# Shaping a minibinder against a UspA domain-containing protein

A phenylalanine in a loop, with hydrophobic and acidic neighbours, is the landmark of this site on the target, a UspA domain-containing protein. Nearby helices add a second phenylalanine and several charged side chains. All structures and outcomes here are computed, and none has been measured experimentally.

Target sequence: MRCSYPATAPCFMVAAQAVSGMDRAIAVVEASDSAKQLVEEAGELAAGVGADLLLLHVTTETEYGERRESMANIPDFDVTYTIDEATDGARKFASDIGRDVLSDVDIEPTSVGRVGDKGDEILALADDRDADHIFIAGRKRSPTGKAIFGDVTQRIILEFDGAVTVITT

Starting binder sequence: PTEKEIIELEIEELEEEIKIHLKLIEIVKKEFKKALKELGFSEEEQKELRYELAKEIIYIHFLLQEQLNQKRKELKEL

The predicted pose of the binder on its target:
Amino acid sequence: MRCSYPATAPCFMVAAQAVSGMDRAIAVVEASDSAKQLVEEAGELAAGVGADLLLLHVTTETEYGERRESMANIPDFDVTYTIDEATDGARKFASDIGRDVLSDVDIEPTSVGRVGDKGDEILALADDRDADHIFIAGRKRSPTGKAIFGDVTQRIILEFDGAVTVITT
Amino acid sequence: PTEKEIIELEIEELEEEIKIHLKLIEIVKKEFKKALKELGFSEEEQKELRYELAKEIIYIHFLLQEQLNQKRKELKEL
């Protein structure tokens, strides 16, 4: 069992008994400073119990639209910024984080990119791939406050029919 | 400096980096086309290599935009 208490970013302790029956997990990879910590914790636990791991990054429709617009003014560009290109970019982002963090961990995660509503895409992937566990970020509010759950994280906790591990920073 | 001021500086740096990236794209495309012809690649090879360059440009832009969006969210949540 790994119990990590870093001085600045304690994570919720995760033990094998808390994830009993984990066969396939999704780690929701955000473009944040804490994304590496989330992926490290998910990967080490999945490897320790022999679970499959999916690394998911979701680009929202708003983000896609903004990037498509900013790229549209480049003349003679050989590639149009389509949903397929955005999906591939999101997959590559998740893959790059996984490669950076999990190279020394005995696991080979699958990286997935999606474009859409974050909650919808996370839940759809979990259903499509029969995931039974989701790792997702939470945020501490203050030394005296409770952890802050964003709208997406709250939705996943309430709607996912499986185990949810929230990594706080 | 305050946490807010640090994040604001990071946003400004990312916005400037994106502006520079967008300005350089035309120069890089032009010079890459020129180099491929001078090195004697076939027309088919040149098309394939230009396509791969365009995909790398798209990914760099994606990474910069993801970082900028994340920092803007962090500022808003202060």
């Amino acid at each position: 069992m790994r119990c990590s208490y870093p001085a600045t970013a304690p994570c919720f302790m995760v033990a094998a008994q808390a994830v009993s029956g984990m066969d396939r997990a999704i780690a929701v990879v955000e473009a944040s400073d804490s994304a590496k910590q989330l992926v490290e914790e998910a990967g080490e636990l999945a490897a320790g119990v022999g679970a499959d791991l999916l690394l998911l990054h979701v680009t929202t429709e708003t983000e896609y639209g903004e990037r498509r617009e900013s790229m549209a003014n480049i003349p003679d560009f050989d590639v149009t910024y389509t949903i397929d290109e955005a999906t591939d970019g999101a997959r590559k982002f998740a893959s790059d984080i996984g490669r950076d963090v999990l190279s020394d961990v005995d696991i080979e995660p699958t990286s997935v990119g999606r474009v859409g509503d974050k909650g919808d895409e996370i839940l759809a992937l979990a259903d499509d791939r029969d995931a039974d566990h989701i790792f997702i970020a939470g945020r501490k509010r203050s030394p005296t406050g409770k952890a802050i759950f964003g709208d997406v994280t709250q939705r996943i906790i309430l709607e996912f029919d499986g185990a949810v591990t929230v990594i706080t920073t | 400096p305050t946490e807010k001021e640090i994040i604001e500086l990071e946003i400004e740096e990312l916005e400037e980096e994106i502006k520079i990236h967008l300005k350089l794209i035309e120069i890089v495309k032009k010079e890459f086309k020129k180099a491929l012809k001078e090195l004697g690649f076939s027309e088919e090879e040149q098309k394939e290599l230009r396509y791969e360059l365009a995909k790398e440009i798209i990914y760099i832009h994606f990474l910069l935009q993801e970082q900028l969006n994340q920092k803007r969210k962090e500022l808003k949540e202060l």

The binder has 78 residues. Its first helix meets the target loop at Ile74, Pro75 and Asp76, while its second runs past target Phe77, Phe93 and Arg67. Each variant makes substitutions in the baseline, the best binder so far, and is compared with it.

## 1. Position 59

What happens with histidine in place of Tyr59?

Result: The modelled interface deteriorates, so tyrosine stays. From the second helix, it rests against target Gly89 and Lys92 and hydrogen bonds to Asp96 and the Phe93 backbone. The shorter histidine may be unable to span these partners, but its placement is too uncertain to tell.

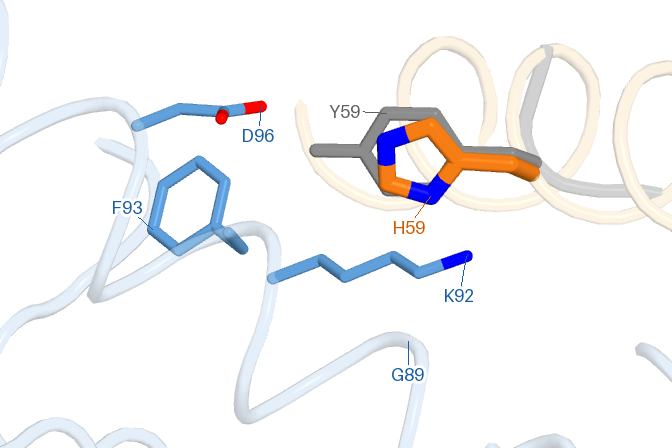
Histidine (orange) in place of binder Tyr59 (gray), with target Gly89, Lys92, Phe93 and Asp96 in blue. Throughout, dashed lines are the polar contacts of just the one model drawn; the description keeps to bonds found in a majority of the models.

## 2. Positions 29 and 58

What follows from threonine in place of Lys29 and methionine in place of Ile58?

Result: The modelled interface improves greatly, and both substitutions enter the baseline. Thr29, in the first helix, lies against target Asp76, where lysine hydrogen bonded to the loop backbone. Met58, in the second, keeps isoleucine's contacts with target Met71, Phe77, Val79 and Tyr81 and also reaches Glu85. Elsewhere, binder Lys33 engages target Asp76 and Asp78. A longer, flexible side chain at 58 may fit this largely hydrophobic patch better, though neither substitution can be credited alone.

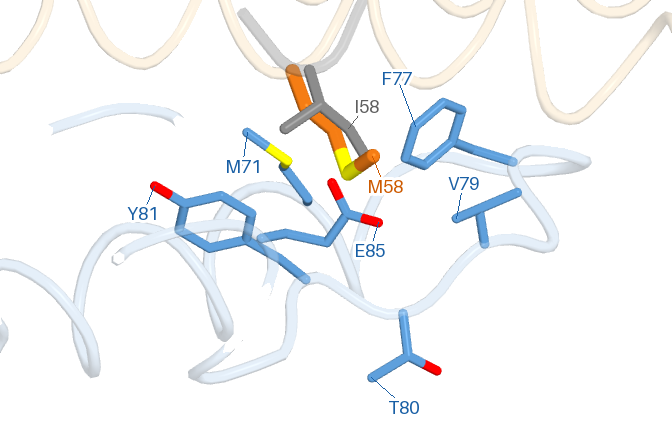
Methionine in place of Ile58, among target Met71, Phe77, Val79, Tyr81 and Glu85.

## 3. Position 65

How does serine in place of Gln65 fare?

Result: The modelled interface holds steady, and the baseline stands. Both side chains lie against target Arg67, so glutamine's extra length appears unnecessary. Binder His61 loses its hydrogen bond to target Ser70 at no evident cost.

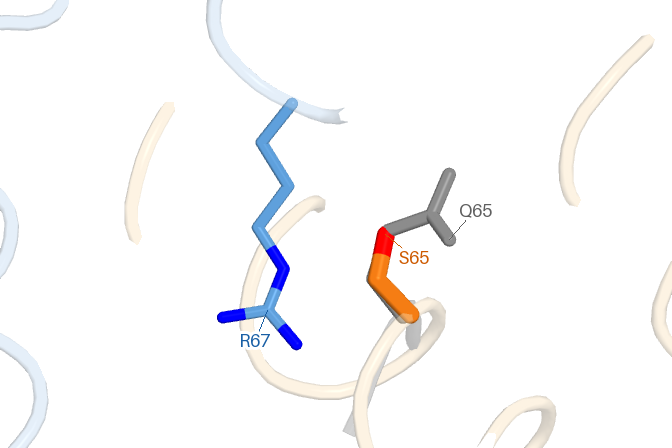
Serine in place of Gln65, beside target Arg67.

## 4. Position 63

What does valine in place of Leu63 do?

Result: Little changes in the modelled interface, and leucine remains. Leucine sits against target Phe93, which the shorter valine only grazes, suggesting that this contact contributes little.

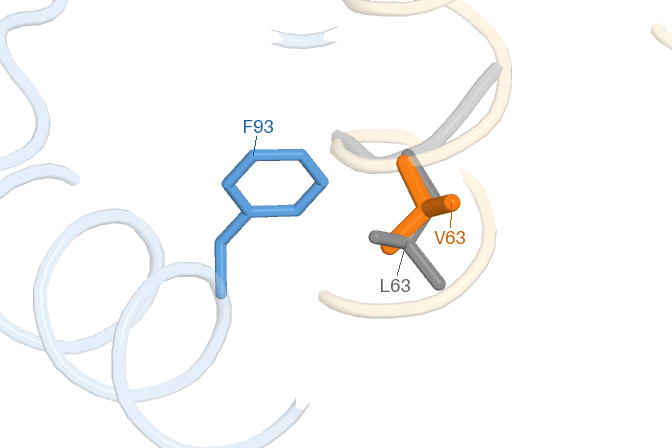
Valine in place of Leu63, near target Phe93.

## 5. Positions 3 and 77

What about glutamine in place of both Glu3 and Glu77?

Result: The modelled interface neither improves nor deteriorates, and neither substitution is kept. Binder position 3 has no lasting target contact either way. Gln77, near the binder's end, retains a backbone hydrogen bond to target Arg139 and adds packing there, so the negative charge seems dispensable.

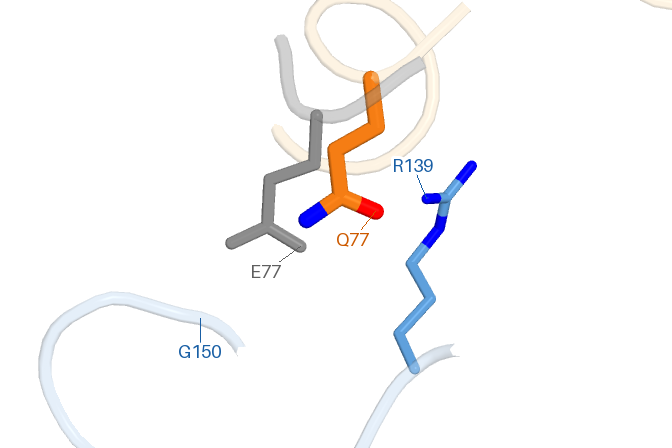
Glutamine in place of Glu77, with target Arg139 and Gly150.

## 6. Positions 25 and 65

What happens with alanine in place of Ile25 and serine in place of Gln65?

Result: The pair improves the modelled interface and is carried forward. Ala25 still meets target Ile74 but gives up Phe77, while Ser65 stays against target Arg67. Binder Lys30 takes over from Thr29 against target Asp76, forming a salt bridge. Because serine alone is neutral, the gain probably depends on alanine, whose small size may let the first helix settle differently against the loop.

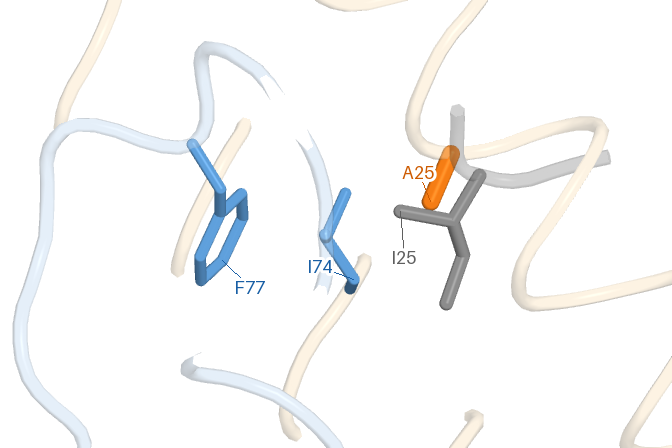
Alanine in place of Ile25, with target Ile74 and Phe77.

## 7. Positions 50 and 67

How do valine in place of Arg50 and isoleucine in place of Gln67 fare?

Result: The modelled interface stays level, and both are set aside. Valine forfeits arginine's salt bridge to target Asp78, and either side chain at 67 merely brushes target Ala31. Neither position appears decisive.

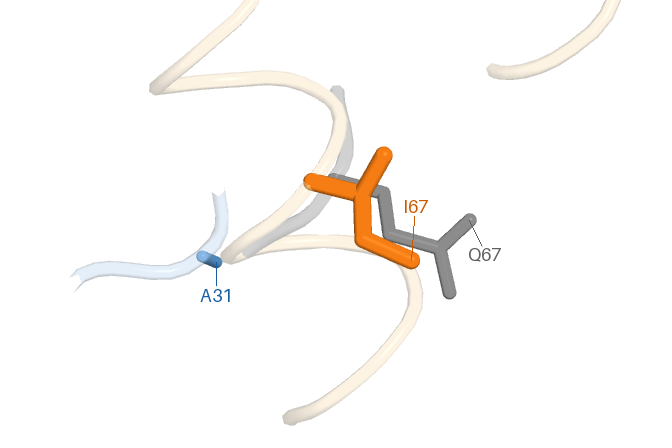
Isoleucine in place of Gln67, near target Ala31.

## 8. Position 69

What does histidine in place of Asn69 do?

Result: It leaves the modelled interface much as it is, so asparagine stays. Asparagine skims target Glu63, Glu66 and Arg67, whereas histidine rests on Glu63 and hydrogen bonds to it. Meanwhile, binder Lys30 loses its salt bridge. An added hydrogen bond need not bring a net gain.

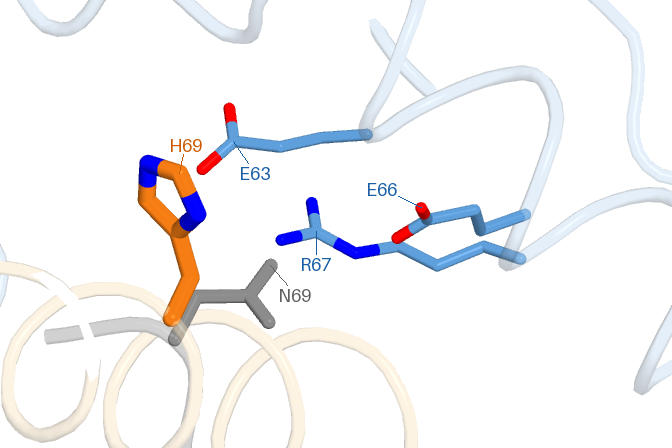
Histidine in place of Asn69, with target Glu63, Glu66 and Arg67.

## 9. Positions 55 and 57

What follows from leucine in place of Lys55 and valine in place of Ile57?

Result: The modelled interface is comparable, and the baseline stands. Binder position 55 only grazes target Glu85 in either form. Val57 preserves isoleucine's contact with target Phe77, so a smaller hydrophobic side chain seems sufficient.

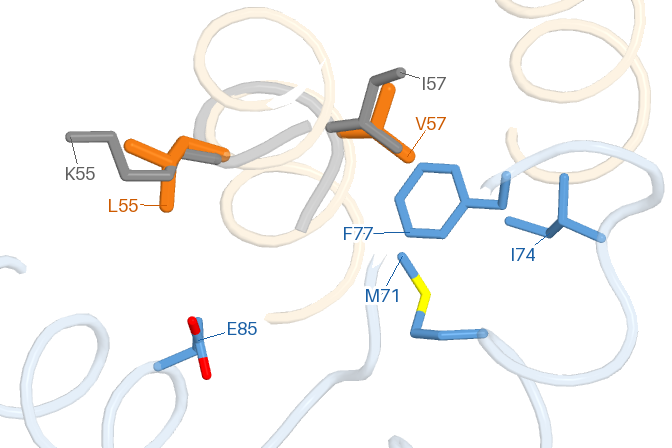
Leucine in place of Lys55 and valine in place of Ile57, with target Met71, Ile74, Phe77 and Glu85.

## 10. Positions 26 and 58

What about leucine in place of both Glu26 and Met58?

Result: Here the modelled interface deteriorates, and both are dropped. Leu26 meets target Pro75 just as glutamate does. Leu58 keeps the hydrophobic contacts but no longer reaches target Glu85, which pairs with binder Lys55 instead. Binder Lys30 and Lys33 lose their salt bridges to the loop. Shorter reach at 58 is a plausible cause, though Leu26 may share the responsibility.

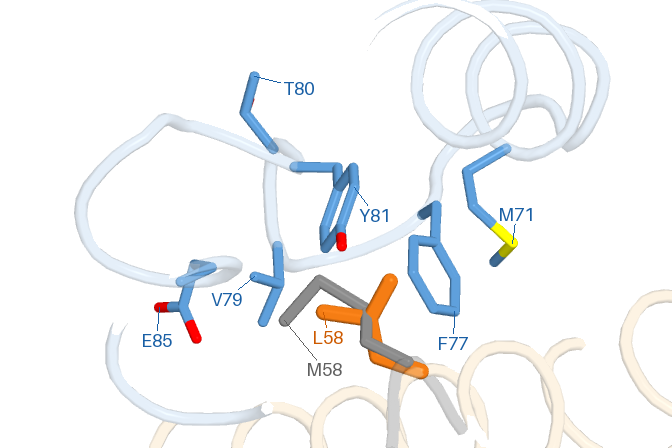
Leucine in place of Met58, among target Met71, Phe77, Val79, Tyr81 and Glu85.

## 11. Position 66

How does threonine in place of the binder's Glu66 fare?

Result: The modelled interface improves, and Thr66 joins the baseline. Glutamate makes a salt bridge with target Arg67 and a hydrogen bond to target His57, but sits near the target's negatively charged Glu63. Threonine hydrogen bonds to Arg67, as binder Ser65 now does too. A short, neutral side chain probably relieves repulsion while still offering the arginine a partner.

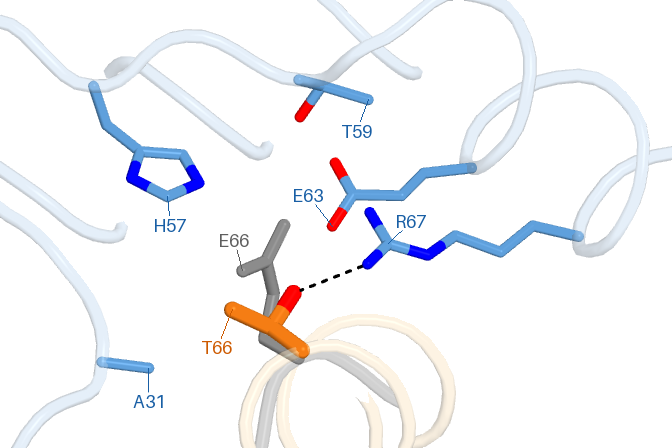
Threonine in place of Glu66, with target His57, Glu63 and Arg67.

## 12. Position 58

What does phenylalanine in place of Met58 do?

Result: No real shift appears in the modelled interface, so methionine remains. The ring touches the same target residues, including Glu85, which fits the idea that reach matters more here than exact shape.

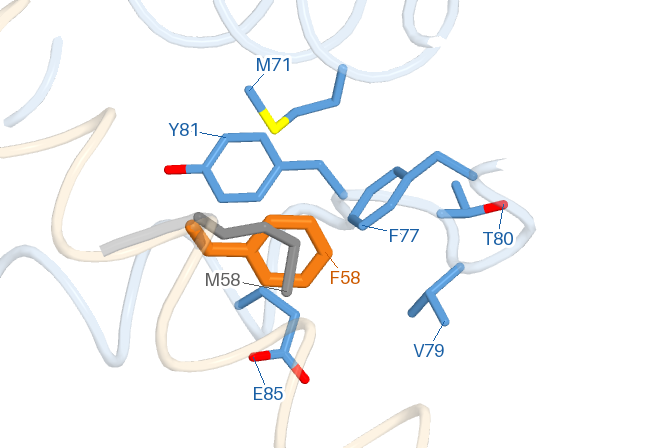
Phenylalanine in place of Met58, among target Met71, Phe77, Val79, Tyr81 and Glu85.

## 13. Positions 61 and 66

What happens with tryptophan in place of His61 and glutamine in place of Thr66?

Result: The modelled interface deteriorates sharply, and neither is kept. Trp61 retains histidine's contacts with target Arg67 and Met71, adding Ser70 and a hydrogen bond to the Arg67 backbone. Gln66 trades threonine's bond to Arg67 for one to target His57 and touches target Ala31 and Phe93. Binder Asn69 loses a hydrogen bond to target Glu63. The larger side chains may crowd this region, but their effects cannot be separated.

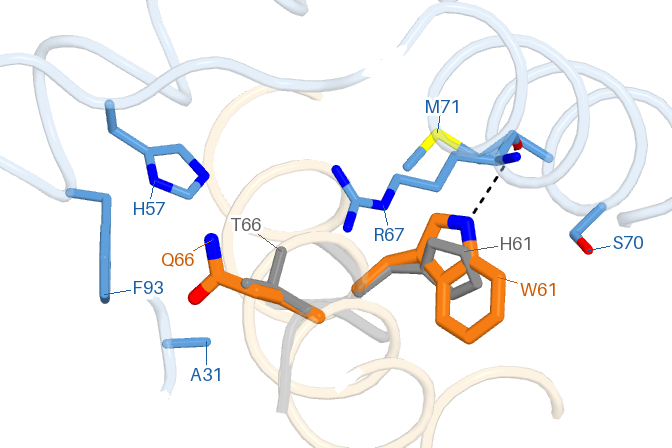
Tryptophan in place of His61 and glutamine in place of Thr66, with target His57, Arg67, Ser70, Met71 and Phe93.

## 14. Position 77

What about aspartate in place of Glu77?

Result: The modelled interface holds its ground, and glutamate stays. The shorter aspartate loses the salt bridge to target Arg139 and finds no steady partner, suggesting that this peripheral pairing matters little.

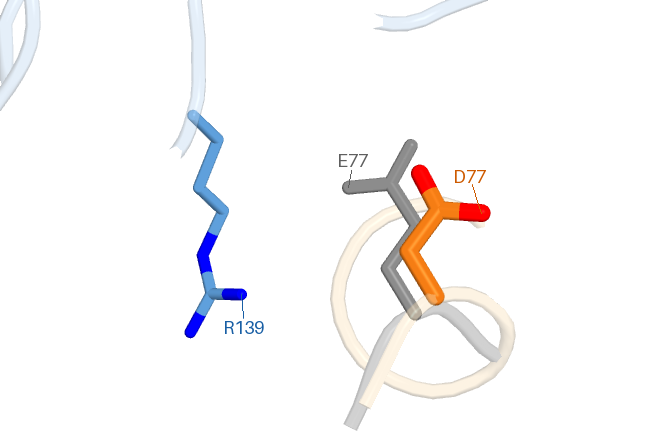
Aspartate in place of Glu77, with target Arg139.

## 15. Positions 26 and 63

How do tyrosine in place of Glu26 and tryptophan in place of Leu63 fare?

Result: Together they leave the modelled interface about level, and neither is adopted. Tyr26 keeps the contact with target Pro75, while Trp63 extends leucine's contact with target Phe93 to Ile97. The extra aromatic surface brings no evident benefit.

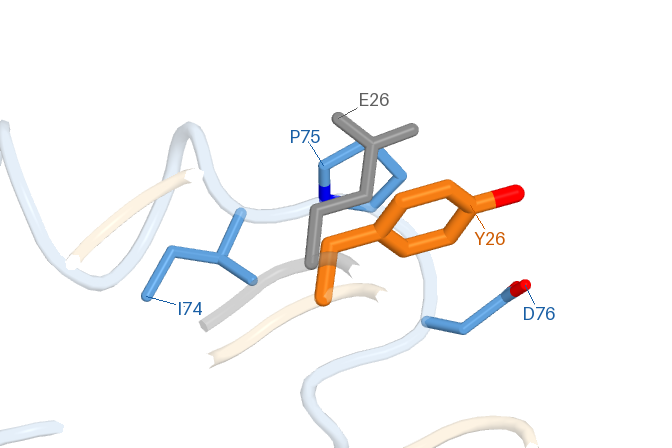
Tyrosine in place of Glu26, beside target Ile74, Pro75 and Asp76.

## 16. Position 21

What does phenylalanine in place of His21 do?

Result: The modelled interface is essentially unaffected, so histidine remains. Neither ring makes lasting contact with the target from this first-helix position, which probably explains the outcome.

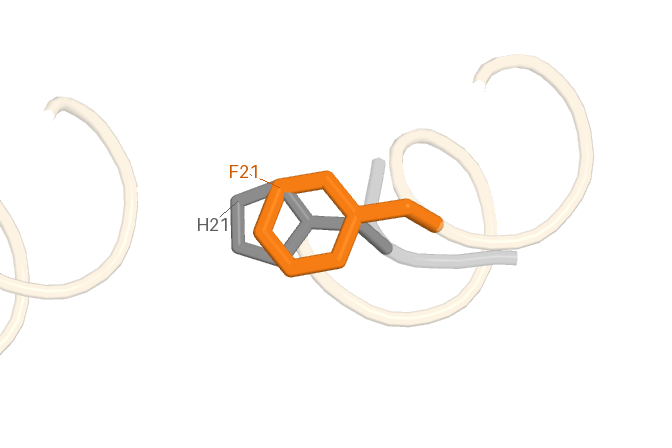
Phenylalanine in place of His21, with no target residue near enough to show.

## 17. Positions 33 and 63

What follows from glutamine in place of Lys33 and isoleucine in place of Leu63?

Result: The modelled interface is on a par with the baseline, which stands. Gln33 keeps the hydrogen bond to the target's Asp76 backbone but loses the salt bridge with Asp78. Ile63 loses steady contact with target Phe93. Both lost interactions appear expendable.

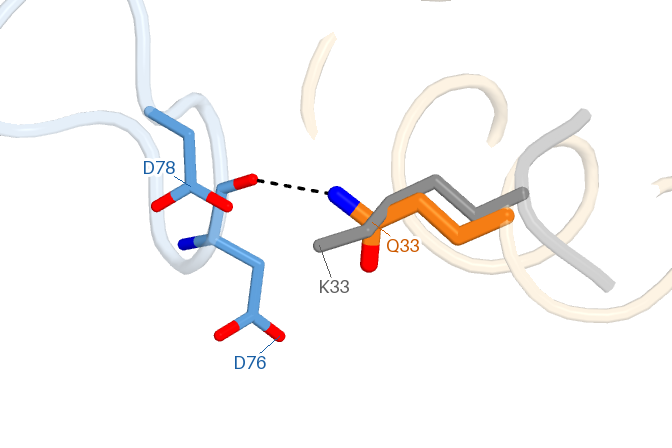
Glutamine in place of Lys33, with target Asp76 and Asp78.

## What this target wants from a binder

The best design is variant 11, whose modelled interface is confidently predicted and greatly improved over the start. It carries Ala25, Thr29, Met58, Ser65 and Thr66.

Final binder sequence: PTEKEIIELEIEELEEEIKIHLKLAEIVTKEFKKALKELGFSEEEQKELRYELAKEIMYIHFLLSTQLNQKRKELKEL

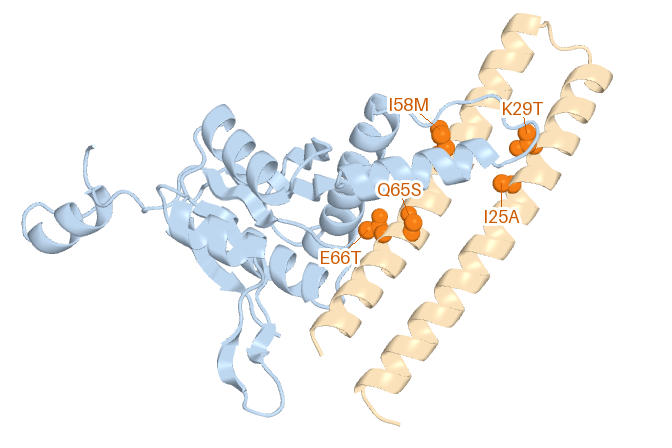
The final complex, with the target pale blue, the binder pale orange and side chains that differ from the start as orange spheres.

The predictions favor a hydrophobic and aromatic face on the second helix. Binder Ala54, Ile57 and Met58 cover target Phe77, while binder Tyr59 and Phe62 lie around target Gly89 and Phe93. Position 58 appears to suit a far-reaching side chain such as methionine or phenylalanine, and position 59 a tyrosine that can hydrogen bond to target Asp96.

Around target Arg67, they favor a short, neutral hydrogen-bonding residue at binder position 66, alongside His61 and Ser65. On the first helix, they favor a small residue at 25, tested only together with Ser65.

They argue against histidine at 59, glutamate at 66, paired leucines at 26 and 58, and especially tryptophan at 61 with glutamine at 66. Binder position 63 and the outlying salt bridges tolerate change with little predicted effect.